User: The target is a bacterial DUF488 domain-containing protein, with this sequence: MKPIATIGVYGGTVETFLAALTAAGVGLLLDLRQRRGVRGPEYAWANSARLQHALAATGIEYRHVKGLAPTTELRELQYRADDLAGVGKRSRVTLAGAYAERYTREILDPFDLTTLVQDLPSDRATALFCVERDPQACHRALVAARLHSDHRLPITHLYPD

The starting design is a 63-residue minibinder: MSRRDSREARRLRRIIAELQEILDFLADLHPKLGGRGRAQAQASFIAVILVIADLRRRLKRLQ

The two are predicted to dock like this:
């Protein structure tokens, strides 16, 4: 059995984030971001170099999965929906329907999840990672749902605070 | 917040800051070690992370 977790950044600190991963038995983190930086000092620990350094110190392997990252066009589609709803990326609680539909059709459906699953560790959990606090605000929830439905992997949503 | 709670919050922040210095040290040391030394540094890093996380949650309850 290859347990899957999801986790975000917003609302957390590096210590509570790593504590959540450790408590869940995570040994591999899959970074699903297109751009691996976070603006400002509060969440600078989630910038790629800093994140990888911290993960290595806890013995958690890091992998950037570019094939599951959204495109710039998809990111802009969601930003426009956020603007219309009067929210920002840090306060979004759900993805726009148009984004979810296009991400599924253009990114998720053609991606070879079977090979990814074959490469996952069976003796420790794998975390799907992006920055949004709520998994439903992030494409990671779409990936997690597909891993559950098609590969029968158990899913646990973790929070970084 | 009571005076006792304010003093406790200040104490927790000082302790967290000192433990963060230890985390930085362990993270920098870890890749320079091999074998059992590296495993020990990793275990120590995780232990300190867990302590800090607990202290942060306690600090949040005081505020």
């Amino acid at each position: 059995m290859k347990p899957i977790a999801t986790i975000g950044v917003y609302g957390g600190t590096v210590e509570t984030f790593l504590a959540a991963l450790t408590a869940a038995g995570v040994g591999l983190l899959l970074d699903l971001r297109q751009r691996r930086g976070v603006r400002g000092p509060e969440y600078a620990w989630a910038n790629s170099a800093r994140l990888q350094h911290a993960l290595a110190a806890t013995g958690i392997e890091y992998r950037h999965v570019k094939g599951l990252a959204p495109t710039t066009e998809l990111r802009e589609l969601q930003y426009r929906a956020d603007d219309l709803a009067g929210v920002g990326k840090r306060s979004r609680v759900t993805l726009a329907g148009a984004y979810a539909e296009r991400y599924t059709r253009e990114i998720l459906d053609p991606f070879d999840l079977t090979t990814l699953v074959q490469d996952l560790p069976s003796d420790r959990a794998t975390a799907l990672f992006c920055v949004e606090r709520d998994p439903q605000a992030c494409h990671r929830a779409l990936v997690a749902a597909r891993l559950h439905s098609d590969h029968r992997l158990p899913i646990t949503h973790l929070y970084p605070d | 917040m009571s005076r006792r709670d304010s003093r406790e919050a200040r104490r927790l922040r000082r302790i967290i800051a000192e433990l963060q210095e230890i985390l930085d040290f362990l993270a920098d040391l870890h890749p320079k070690l091999g074998g059992r030394g590296r495993a020990q540094a990793q275990a120590s890093f995780i232990a300190v992370i867990l302590v800090i996380a607990d202290l942060r949650r306690r600090l949040k309850r005081l505020q």

Where on the target does it sit?

Advisor: Two binder helices lie against a mostly helical patch. One target helix supplies E15, T16, L18, A19 and T22, with T13 in the preceding loop, and another supplies H53, A56, A57 and T58. All structures and binding effects here are computed, not measured.

User: Call the best design so far the template, and compare each mutant with it. Binder Q20, in helix 1, hydrogen-bonds to target E15. Does Q20R retain, exceed or fall short of the template's binding?

Advisor: It is predicted to retain it. Arginine forms a salt bridge with E15, and binder H30 gains contact with target A57. Either polar partner seems to serve E15 about equally here, so the template keeps Q20.

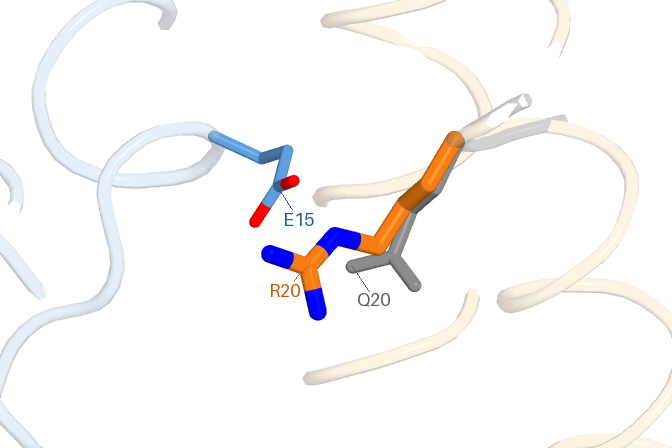
Q20R beside target E15, with the old side chain gray, the new one orange and target residues blue. Dashes in these pictures mark polar contacts in a single prediction; the discussion ignores those that don't recur across predictions.

User: Binder D28 in helix 1 grazes target H53, and I46 in helix 2 rests on target T58. Does D28G with I46L make a better binder?

Advisor: No, it is modelled as about the same, and neither mutation is kept. G28 has no lasting contact, while L46 shifts to target T22. Binder Q42 leaves T58 for target A57 and a hydrogen bond to the target's A56 backbone, so gains may offset losses.

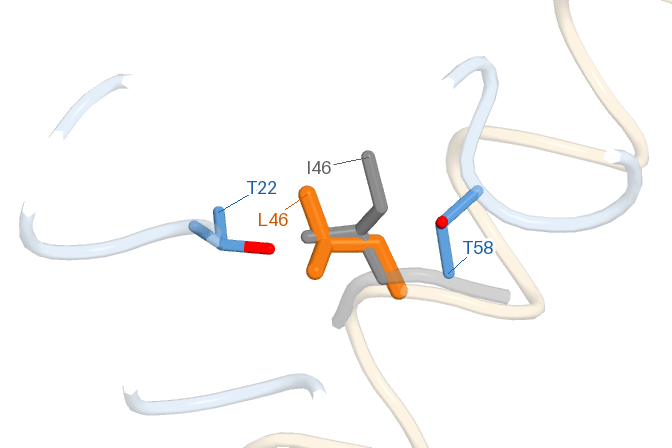
I46L with target T22 and T58.

User: Binder A27, in helix 1, sits against target H53. What happens to affinity with A27L?

Advisor: Predicted affinity falls sharply, and the binder can no longer be placed reliably. The space beside H53 probably fits a methyl group but not leucine's branched side chain.

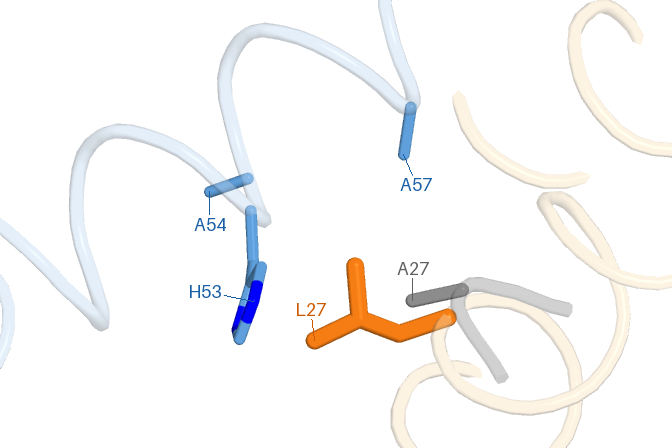
A27L with target H53, A54 and A57.

User: Binder L23 in helix 1 brushes target E15, while I49 in helix 2 nestles against target E15, L18 and A19. True or false: L23N with I49M strengthens binding.

Advisor: False; computed binding gets far weaker, with no dependable arrangement of the complex. Methionine may be too long for the site, and asparagine tends to destabilize helices, but their effects cannot be separated.

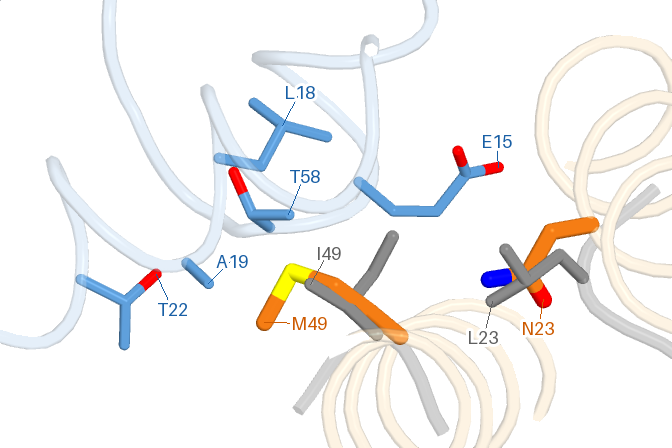
I49M and L23N with target E15, L18, A19, T22 and T58.

User: Binder H30 in helix 1 lightly meets target A56 and A57. Binder R56 in helix 2 lies on target T13 and forms a salt bridge with E15. If we make H30S and R56H, do we lose affinity?

Advisor: Yes, expected affinity drops steeply, and the binding mode becomes uncertain. Histidine is shorter than arginine and mostly neutral, so it may serve E15 poorly, though the serine could also contribute.

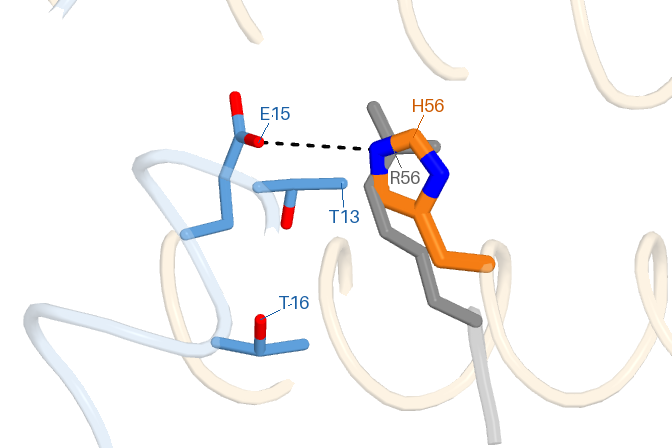
R56H with target T13, E15 and T16.

User: Binder F45, in helix 2, lies across target A57 and T58. Does F45L cost us anything?

Advisor: Yes, much of the predicted binding is lost, and no clear placement emerges. Leucine is still hydrophobic, which suggests that the size or flat face of the ring matters.

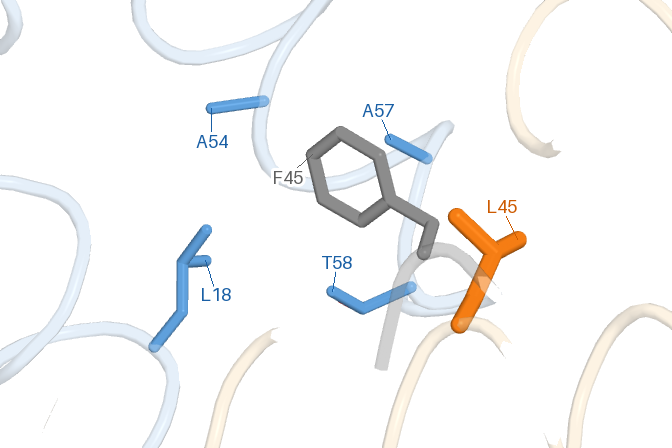
F45L with target L18, A54, A57 and T58.

User: At that same contact with target A57 and T58, does F45R match, exceed or fall short of the template?

Advisor: It falls far short in the prediction, again without a trustworthy complex. Arginine has bulk, but it probably puts a charge against methyl groups that cannot make up for the water it must shed.

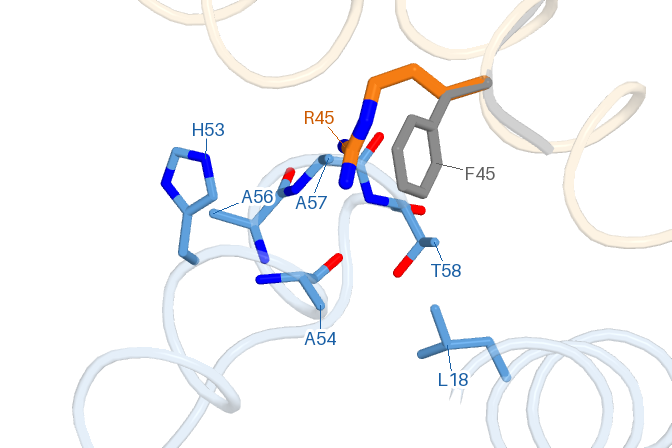
F45R laid onto the earlier design's pose, with target L18, A54, A57 and T58.

User: Binder I49 touches target E15, L18 and A19. Does I49F make a better binder?

Advisor: No, a far worse one by prediction, with its position on the target unresolved. This residue faces directly onto a target helix, where a rigid ring likely holds the two surfaces apart.

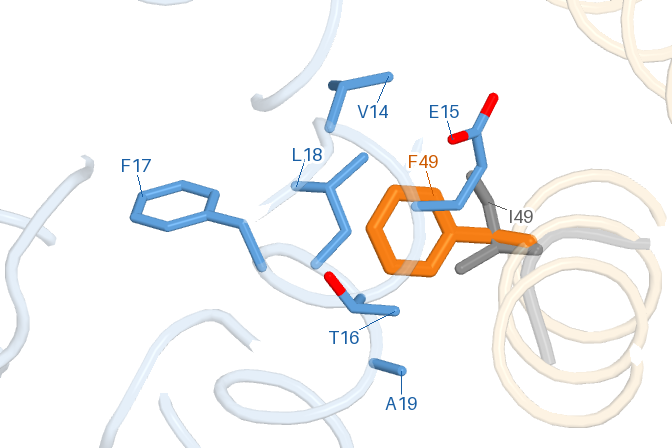
I49F overlaid on the earlier design's pose, with target E15, L18 and A19.

User: Binder A27 meets target H53, and binder R56 engages target T13 and E15. What happens when A27R and R56Q are introduced together?

Advisor: Modelled affinity falls a long way, leaving no reliable contacts to inspect. Crowding at position 27 would agree with A27L, but this pair alone cannot show which mutation is responsible.

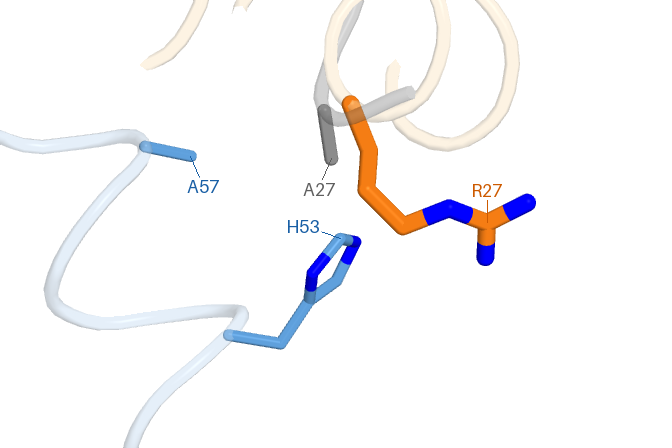
A27R laid onto the earlier design's pose, with target H53 and A57.

User: True or false: I49V, which shortens the side chain facing target E15, L18 and A19, strengthens binding.

Advisor: True, predicted binding improves. Valine keeps the E15 and L18 contacts, though not the one with A19. It preserves isoleucine's branching with one carbon fewer, which may let the helices settle together more comfortably. That fits the poor showing of the phenylalanine and methionine mutants. I49V enters the template.

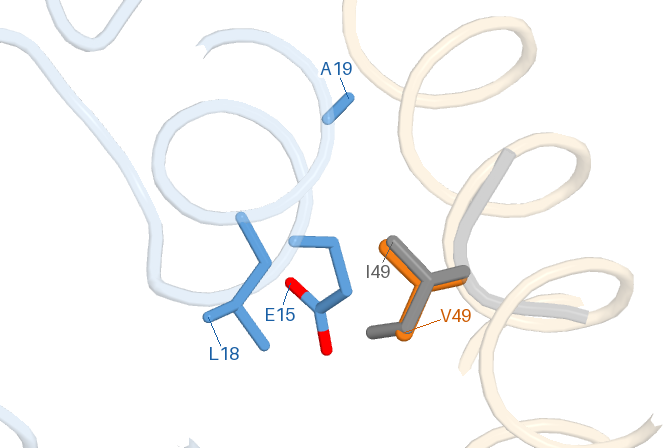
I49V with target E15, L18 and A19.

User: Binder F45 covers target A57 and T58, while binder R57 in helix 2 just reaches target T16, A19 and D161. If we make F45S and R57L, do we lose affinity?

Advisor: Yes, computed affinity falls heavily, and the complex is poorly defined. Losing the ring is a plausible cause, given the other F45 mutants, although R57L may share the blame.

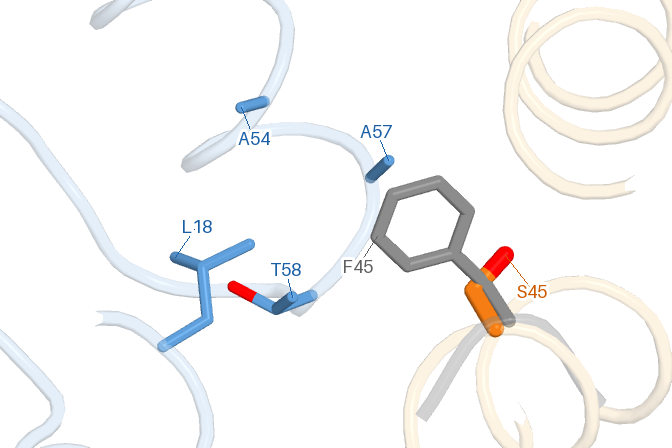
F45S overlaid on the earlier design's pose, with target L18, A54, A57 and T58.

User: Does A27N, replacing the alanine against target H53, cost us any binding?

Advisor: Yes, the predicted loss is large. Asparagine only skims target H53 and A57, and binder D28 loses the hydrogen bond it makes to H53 in the current template. A larger, polar residue seems to spoil both the close fit and its neighbor's interaction.

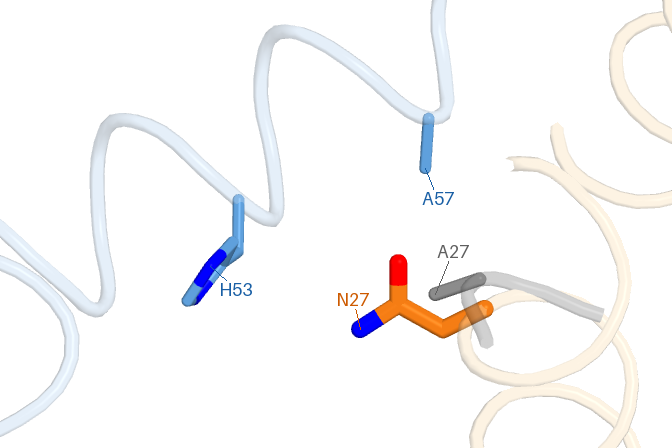
A27N with target H53 and A57.

User: Binder I52, in helix 2, leans on target E15. Does I52N retain, exceed or fall short of the template's binding?

Advisor: It is expected to fall far short, with no convincing bound arrangement. Glutamate has a nonpolar stem beneath its charged tip, and isoleucine probably covers that stem in a way asparagine cannot.

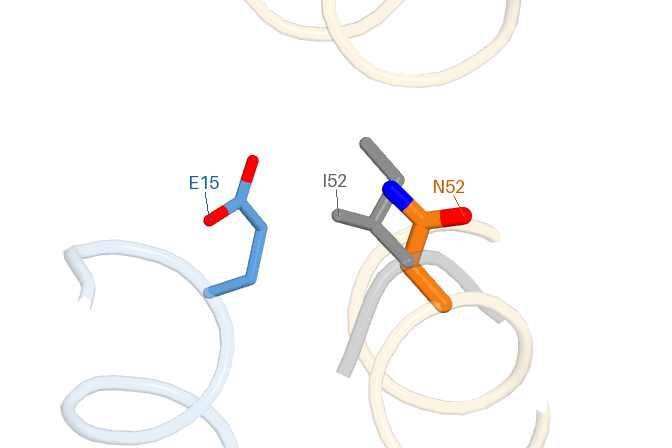
I52N with target E15.

User: In the template, binder R56 rests on target T13, hydrogen-bonds to it and forms a salt bridge with target E15. Does R56Q alone make a better binder?

Advisor: Yes, it is predicted to. Glutamine lies against both T13 and E15 and hydrogen-bonds to each. The shorter amide apparently fits well enough to outweigh the lost salt bridge. This also points to A27R as the trouble in the earlier pair. R56Q joins I49V in the template.

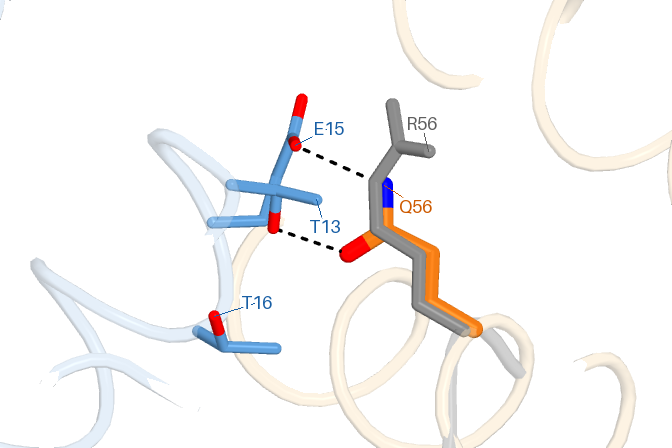
R56Q with target T13, E15 and T16.

User: Binder A27 touches target H53, and binder R57 grazes target T16, A19 and D161. What happens to affinity with A27I and R57E?

Advisor: Predicted affinity plunges, and the binder's placement is uncertain. Isoleucine may crowd H53, and glutamate may be repelled by D161, but neither effect is isolated.

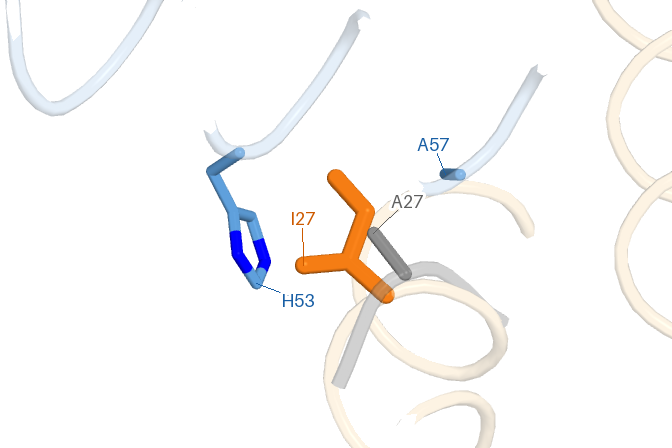
A27I laid onto the earlier design's pose, with target H53 and A57.

User: In helix 1, binder L23 only brushes target E15, and L26 has no consistent target contact. True or false: L23K with L26Y strengthens binding.

Advisor: True, modelled binding improves. K23 forms a salt bridge with E15, while Y26 still makes no lasting contact. Binder H30 and Q42 gain hydrogen bonds to the backbone of target A56, and H30 also settles against that residue. Binder A27 loses its contact with target H53, and V49 loses one it had regained with target A19.

The new charge pair is an appealing explanation, but tyrosine could help indirectly, so neither gets sole credit. Both enter the template.

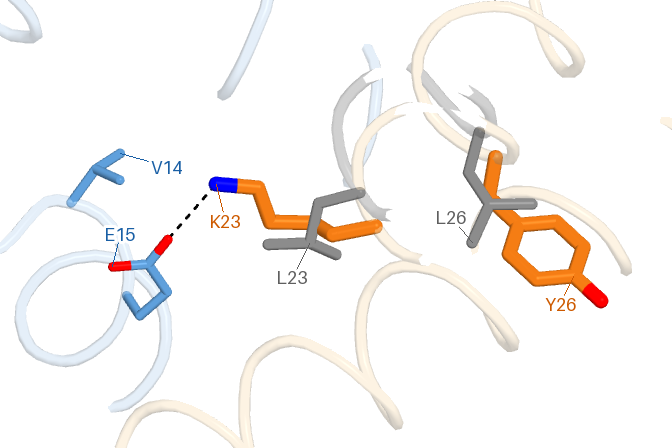
L23K and L26Y with target V14 and E15.

User: Binder A53, in helix 2, tucks against target E15 and T16, and binder R57 still skims target T16, A19 and D161. If we make A53E and R57L, do we lose affinity?

Advisor: Yes, expected affinity falls greatly, with no dependable model of the complex. Glutamate would bring bulk and negative charge next to E15. However, both mutants containing R57L fare badly, so it cannot be cleared.

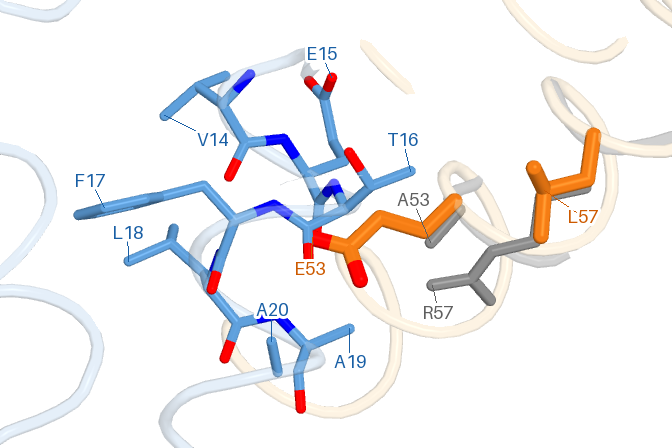
A53E and R57L overlaid on the earlier design's pose, with target E15, T16 and A19.

User: Does A53S, at the same contact with target E15 and T16, cost us anything?

Advisor: Yes, predicted binding weakens. Serine touches the same residues, so the contacts do not explain the loss. The cost may come from burying a hydroxyl, or from serine's weaker preference for helices.

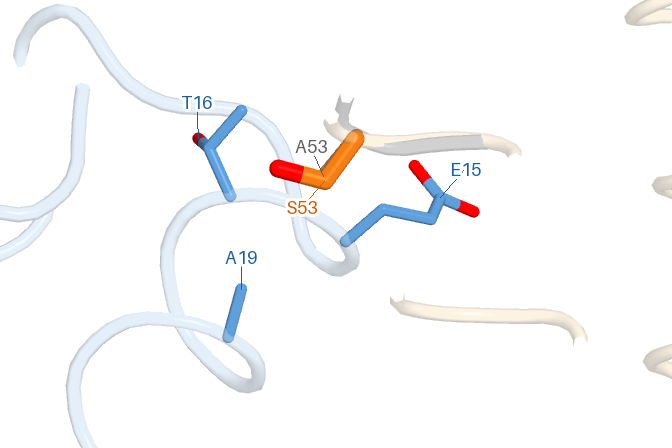
A53S with target E15, T16 and A19.

User: With proline replacing that alanine against target E15 and T16, does A53P retain, exceed or fall short of the template's binding?

Advisor: It is computed to fall far short, and no reliable placement remains. Proline lacks the backbone hydrogen that a helix needs for hydrogen bonding, so it probably distorts helix 2 where it meets the target.

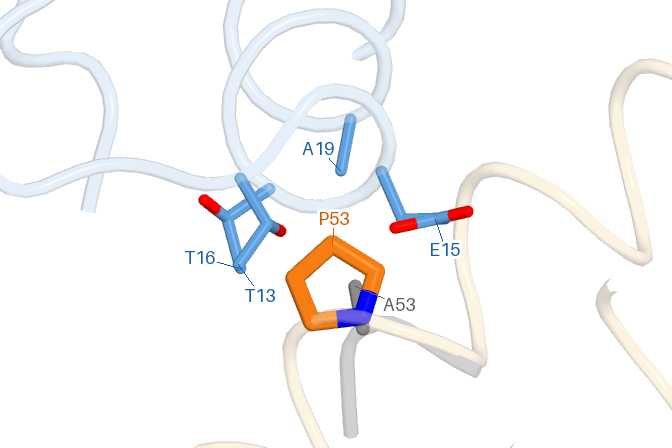
A53P laid onto the earlier design's pose, with target T13, E15, T16 and A19.

User: Which design ranks best overall?

Advisor: The template carrying L23K, L26Y, I49V and R56Q. It is predicted to bind far better than the start, and its interface is modelled with confidence.

Its sequence is: MSRRDSREARRLRRIIAELQEIKDFYADLHPKLGGRGRAQAQASFIAVVLVIADLQRRLKRLQ

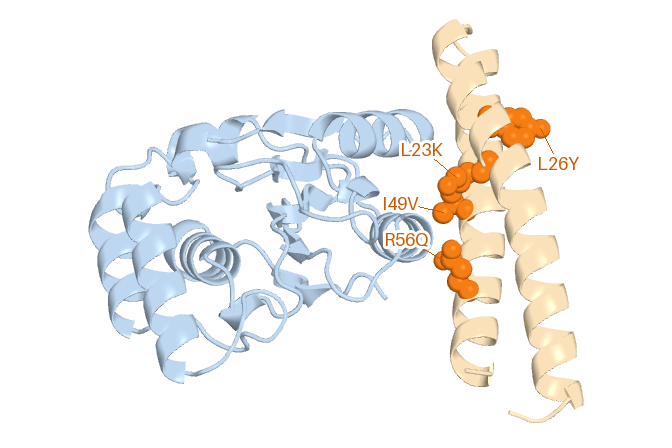
The whole final complex, with the target pale blue, the binder pale orange and side chains that differ from the start as orange spheres.

User: What does this target want from a binder?

Advisor: The predictions favor surrounding target E15 with both polar and nonpolar partners. Binder K23 supplies a salt bridge, Q20 a hydrogen bond, and Q56 hydrogen bonds to both E15 and target T13. Positive charge is not automatically better: arginine only ties with glutamine at position 20 and trails it at 56.

Along binder helix 2, they favor hydrophobic side chains of the right size. That means the F45 ring over target L18, A57 and T58, a compact V49 against target E15 and L18, I52 alongside E15, and a small A53 beside target T16. Binder L50 covers target A19, and position 46 appears to accept isoleucine or leucine. At the other end of the site, binder H30 and Q42 hydrogen-bond to the target's A56 backbone.

They disfavor enlarging binder A27, giving up the ring at 45, adding bulk at 49, placing polar residues at 52 or 53, and putting proline at 53.